# Reading a nanobody interface with polyhydroxyalkanoic acid synthase

The starting design is a nanobody that rests its CDR2, its CDR3 and part of its framework against a leucine-rich surface of polyhydroxyalkanoic acid synthase from Hyphomicrobiales. All structures and binding effects described here are computed, and none is measured.

Target sequence, possibly one domain of the enzyme: MDKPIVVTVPHKLGAEAAKARVSKGIERLRTDLDKLARTEVHWTGNTADLQVSALGHTVNAQLDVQNDLLRIEVRVLGLLSGLLNKLSDSLISNVKGSLRLEHSPPKS

Starting nanobody: QLQLVESGGGLVQAGGSMRLSCAASGSISGYAMGWHRQAPGKQRELVAAIDDDDPYFMDSVKGRFTISRDNTKNTVYLQMNSLKVEDTAVYYCARYDSKTAEWPYWGQGTQVTVSS

Numbering runs sequentially along each chain and follows no antibody scheme. Target L55 lies at the centre of the site, touched by binder L46, A49, Y56, Y96 and W103. Around it, binder D51 and D52 form salt bridges with target K35, and binder D59 hydrogen-bonds to target S81. Each mutant is compared with the parent sequence, meaning the best design so far.

## CDR3 position 96

What does Y96→L do in the binder's CDR3?

Result: The mutant underperforms badly in silico. The tyrosine packs against target L36, A54 and L55 and hydrogen-bonds to the backbones of L36 and L55. Leucine has neither a ring nor a hydrogen-bonding group, which may explain the drop, but the mutant cannot be placed reliably on the target.

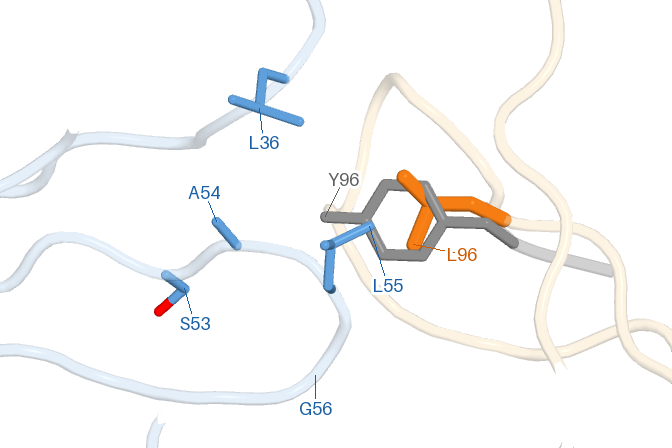
Y96→L beside target L36, A54 and L55, with the old side chain gray, the new one orange and target residues blue. Here and below, any dashes link polar atoms that lie close in one sampled model; a bond that most other predictions lack is treated as absent in the text.

How does Y96→I fare?

Result: It is predicted to be strongly deleterious. No dependable binding geometry emerges here either. Isoleucine branches close to the backbone and, like leucine, probably cannot replace the tyrosine's reach and polar contacts.

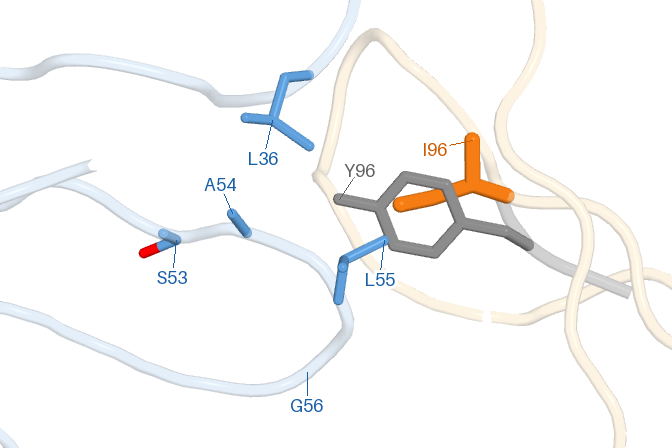
Y96→I near target L36, A54 and L55.

What about Y96→W?

Result: This mutant outperforms the parent sequence in silico and replaces it. Tryptophan keeps the hydrogen bond to the target L36 backbone and lies against A54, L55 and G56, suggesting that the site suits a broad ring with a hydrogen-bond donor. Binder D54 gains a salt bridge to target K86, and binder S98 gains contacts with target D34 and K35. Some contacts go, including the bridge from binder D51 to K35.

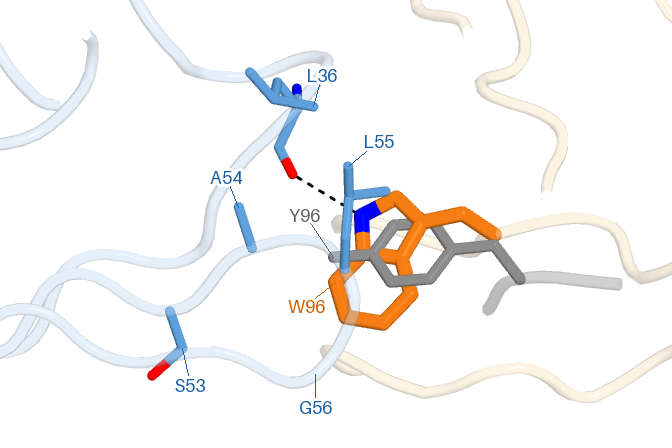
Y96→W with target L36, A54, L55 and G56.

## CDR2 and CDR3 around the central leucine

With W96 in place, what follows from M58→L in CDR2?

Result: Predicted binding falls sharply. The methionine only grazes target L79 and L80, and the mutant's placement is uncertain, so the contacts do not explain the loss.

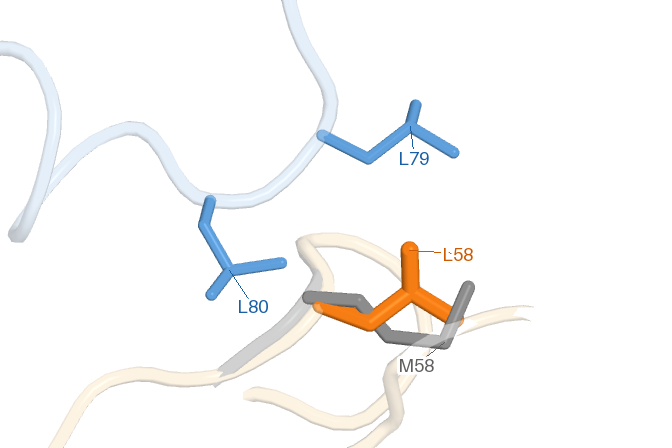
M58→L, laid onto the parent's pose, near target L79 and L80.

What happens when CDR3 takes S98→Q and A101→W together?

Result: The pair is predicted to be highly deleterious. In the parent, binder S98 hydrogen-bonds to the backbones of target D34 and K35, while binder A101 rests against target R38. Larger side chains may crowd this region, but there is no trustworthy model of the complex, and this mutant cannot separate the two mutations.

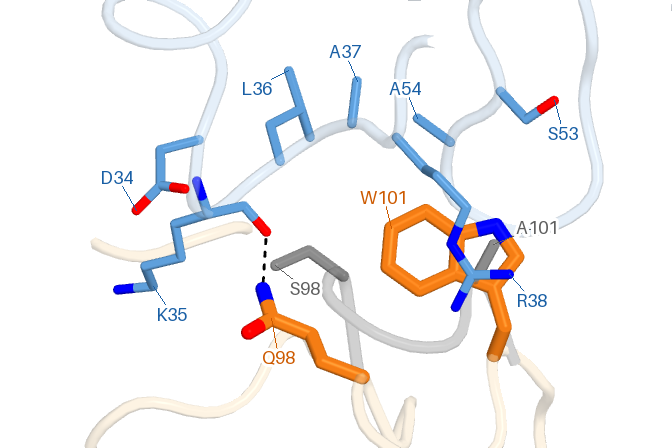
S98→Q and A101→W beside target D34 through R38.

How do Y56→F in CDR2 and S98→T in CDR3 behave together?

Result: They underperform by a wide margin in silico, leaving the binding mode unresolved. Phenylalanine lacks the hydroxyl through which binder Y56 can bond to target K86, and threonine adds a methyl group where binder S98 meets the target backbone. Either could be responsible.

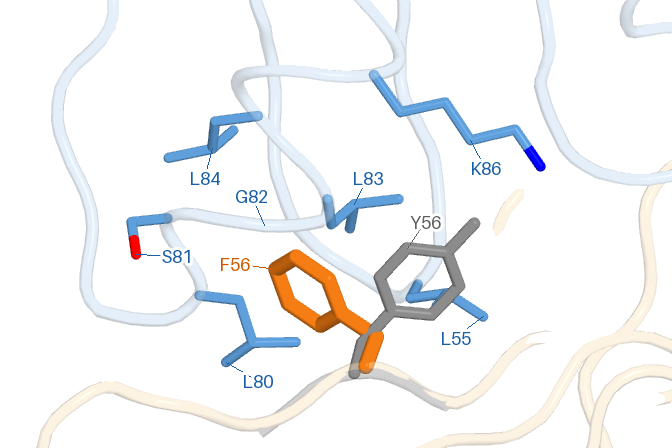
Y56→F, laid onto the parent's pose, near target G82, L83 and K86.

What does S98→Q do alone?

Result: The mutation is predicted to be strongly deleterious. Glutamine still touches target K35 but loses the backbone hydrogen bonds and the packing against L36, and binder A101 leaves target R38. Serine's short reach seems to suit this close approach.

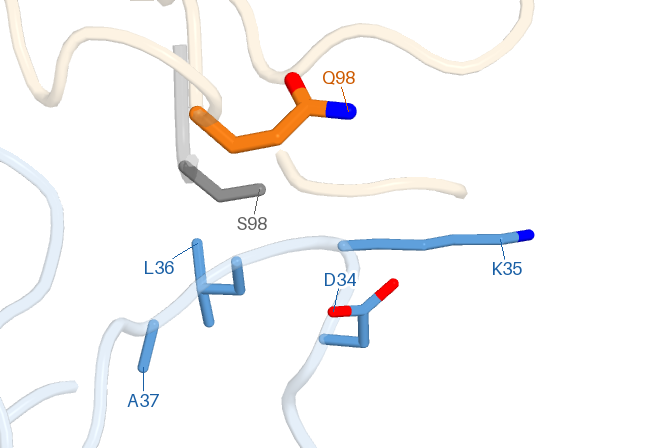
S98→Q next to target D34, K35 and L36.

What comes of pairing Y56→I with F57→Y in CDR2?

Result: The mutant falls far below the parent sequence in silico. In the parent, binder Y56 lies across target G82, L83 and K86, whereas binder F57 only brushes target L79 through S81. Losing the ring at 56 is a plausible cause, though the mutations are not separated and the new pose is unreliable.

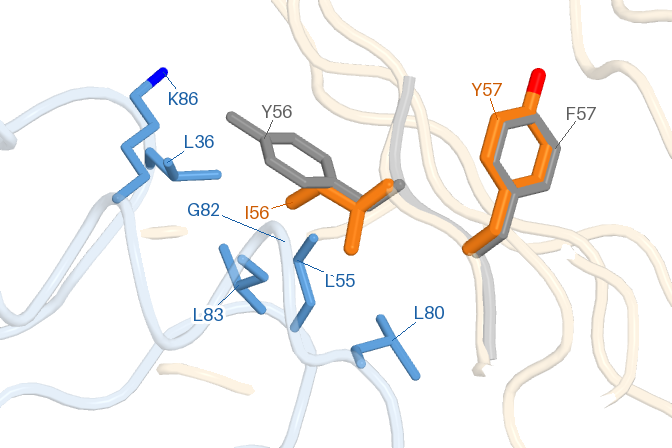
Y56→I and F57→Y, laid onto the parent's pose, near target L80, G82, L83 and K86.

How does CDR2 respond to D51→H with D54→T?

Result: The pair is predicted to be beneficial, and both mutations carry forward. Both aspartates' salt bridges to target K86 disappear. Binder H51 stays against target L36, binder T54 makes no lasting contact, and binder W96 gains packing against L36. Hydrogen bonds from binder Y56 to target K86 and from binder S98 to target D34 are lost too. Less charge beside a hydrophobic patch may outweigh these losses, but neither mutation can be credited alone.

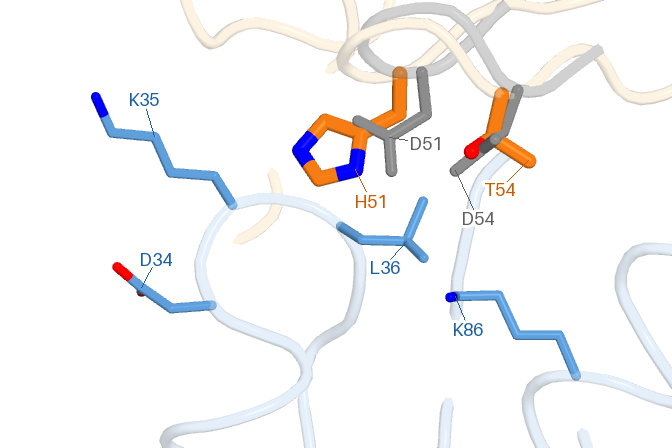
D51→H and D54→T with target K35, L36 and K86.

On this parent sequence, what does Y56→I do by itself?

Result: It underperforms severely in silico. Tyrosine spans target L80, G82, L83 and K86, while isoleucine reaches only L83. The flat ring apparently covers a surface that a short, branched side chain cannot.

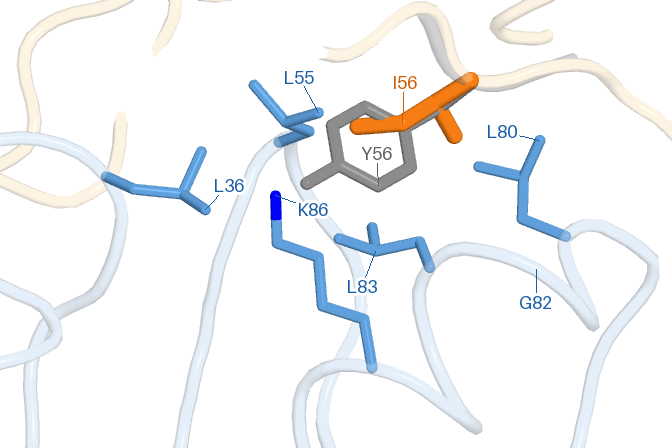
Y56→I among target L80, G82, L83 and K86.

## CDR1 and CDR2 near target K35

Does A32→G in CDR1 make a difference?

Result: It is predicted to be neutral and is not kept. Alanine barely reaches target L55, and glycine only skims K35 and L55, so the methyl group seems to contribute little.

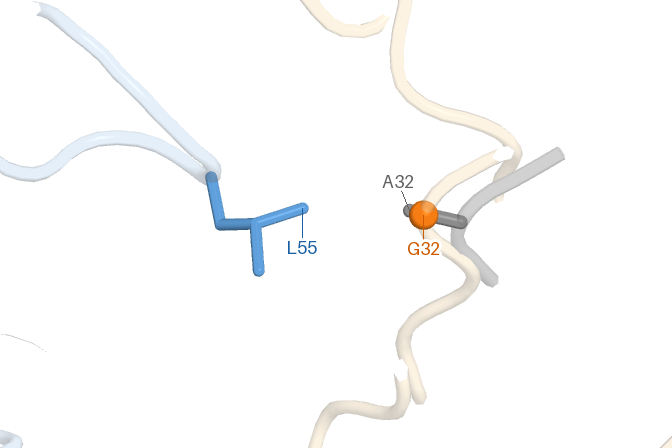
A32→G near target L55.

What is the effect of H51→L in CDR2?

Result: The mutant outperforms the parent sequence by a large margin in silico and takes its place. Leucine packs against target K35 as well as L36, probably suiting the lysine's hydrocarbon stem and the neighbouring leucine better than polar histidine or charged aspartate. Binder Y56 gains target L36 and loses G82, and binder D59 adds contacts with target L79 and S81. Meanwhile binder W96 loses its packing against L36, and binder S98 its hydrogen bond to K35.

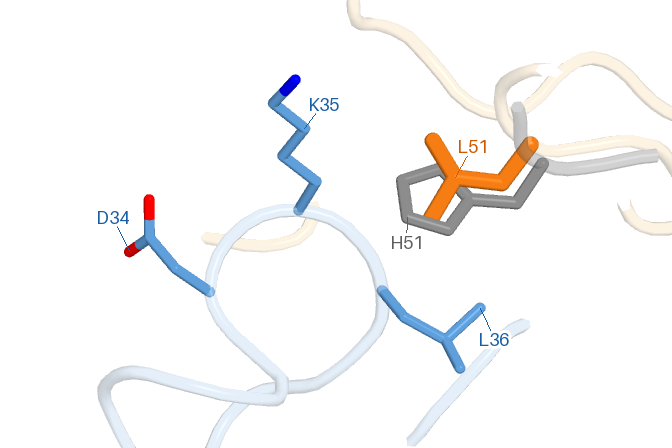
H51→L beside target D34, K35 and L36.

## CDR3 along target D34 to R38

With L51 carried forward, how do W96→Y and S98→G fare?

Result: The combination is predicted to be deleterious. Tyrosine hydrogen-bonds to the backbones of target L36 and L55, but glycine gives up serine's bond to target D34 and its packing against K35, L36 and A37. New contacts from binder A101 and W103 apparently do not compensate. Both mutations may contribute.

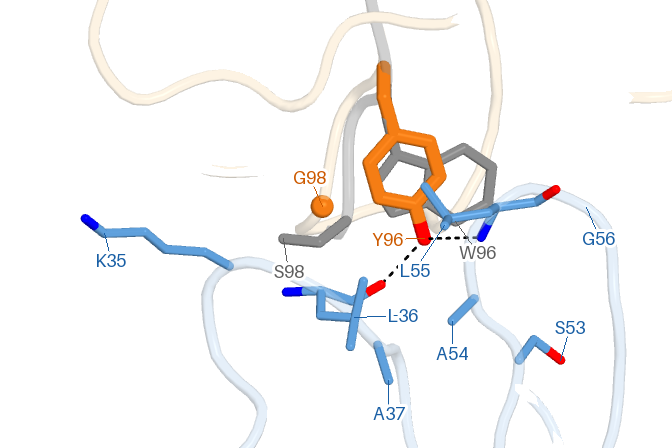
W96→Y and S98→G with target K35, L36, A54 and L55.

What does K99→Y change?

Result: Predicted binding stays about level, so the parent keeps K99. Both side chains hardly reach target R38, which suggests that this position lies at the interface's edge.

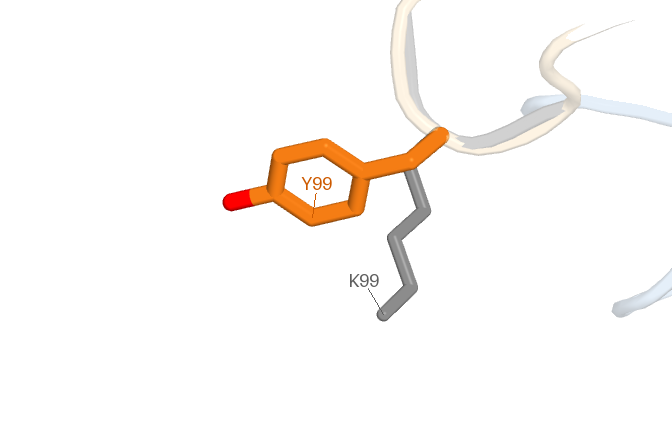
K99→Y, with no target residue close enough to be drawn.

How does the binder take A101→Y?

Result: The mutant underperforms heavily in silico. Tyrosine retains alanine's contact with target R38, adds A37 and hydrogen-bonds to the D34 backbone. However, binder A49, L51 and Y56 lose their packing against target L55, K35 and L36, respectively. The larger side chain may win local contacts by shifting the binder off the central patch.

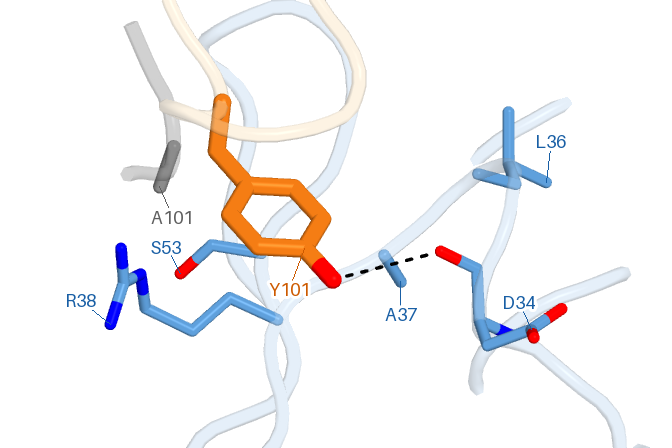
A101→Y near target D34, A37 and R38.

What happens with T100→L?

Result: The mutation is predicted to be neutral and is not adopted. Threonine and leucine alike make only glancing contact with target R38, so the added hydrophobic surface probably finds little to cover.

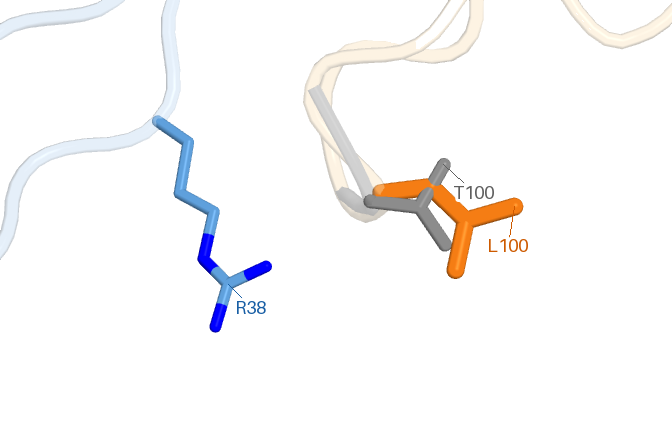
T100→L beside target R38.

## The whole interface

The best design overall carries D51→L, D54→T and Y96→W. It far outperforms the starting design in silico, and its interface is modelled with confidence.

Its sequence: QLQLVESGGGLVQAGGSMRLSCAASGSISGYAMGWHRQAPGKQRELVAAILDDTPYFMDSVKGRFTISRDNTKNTVYLQMNSLKVEDTAVYYCARWDSKTAEWPYWGQGTQVTVSS

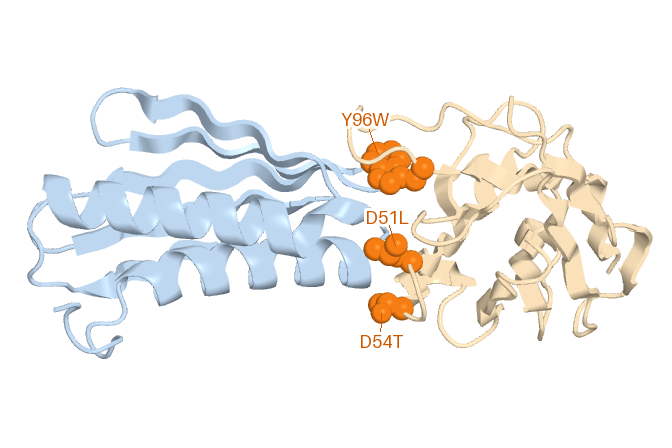
The final complex, with the target pale blue, the binder pale orange and the side chains that differ from the start as orange spheres.

The predictions favor a binder that covers target L36, L55 and L83 with hydrophobic side chains while hydrogen-bonding to nearby backbone. In CDR3, that means an aromatic donor at 96, preferably tryptophan, with serine at 98 and a small alanine at 101. In CDR2, it means leucine at 51 and tyrosine at 56. Binder A49 and W103 complete the cover of target L55, and framework L46 and D59 hold target L79 through S81.

The predictions disfavor leucine or isoleucine at binder position 96, isoleucine at 56, bulk at 98 or 101 and, for unclear reasons, leucine at 58. Salt bridges from binder positions 51 and 54 appear dispensable, and the mutations tried at 32, 99 and 100 make little computed difference.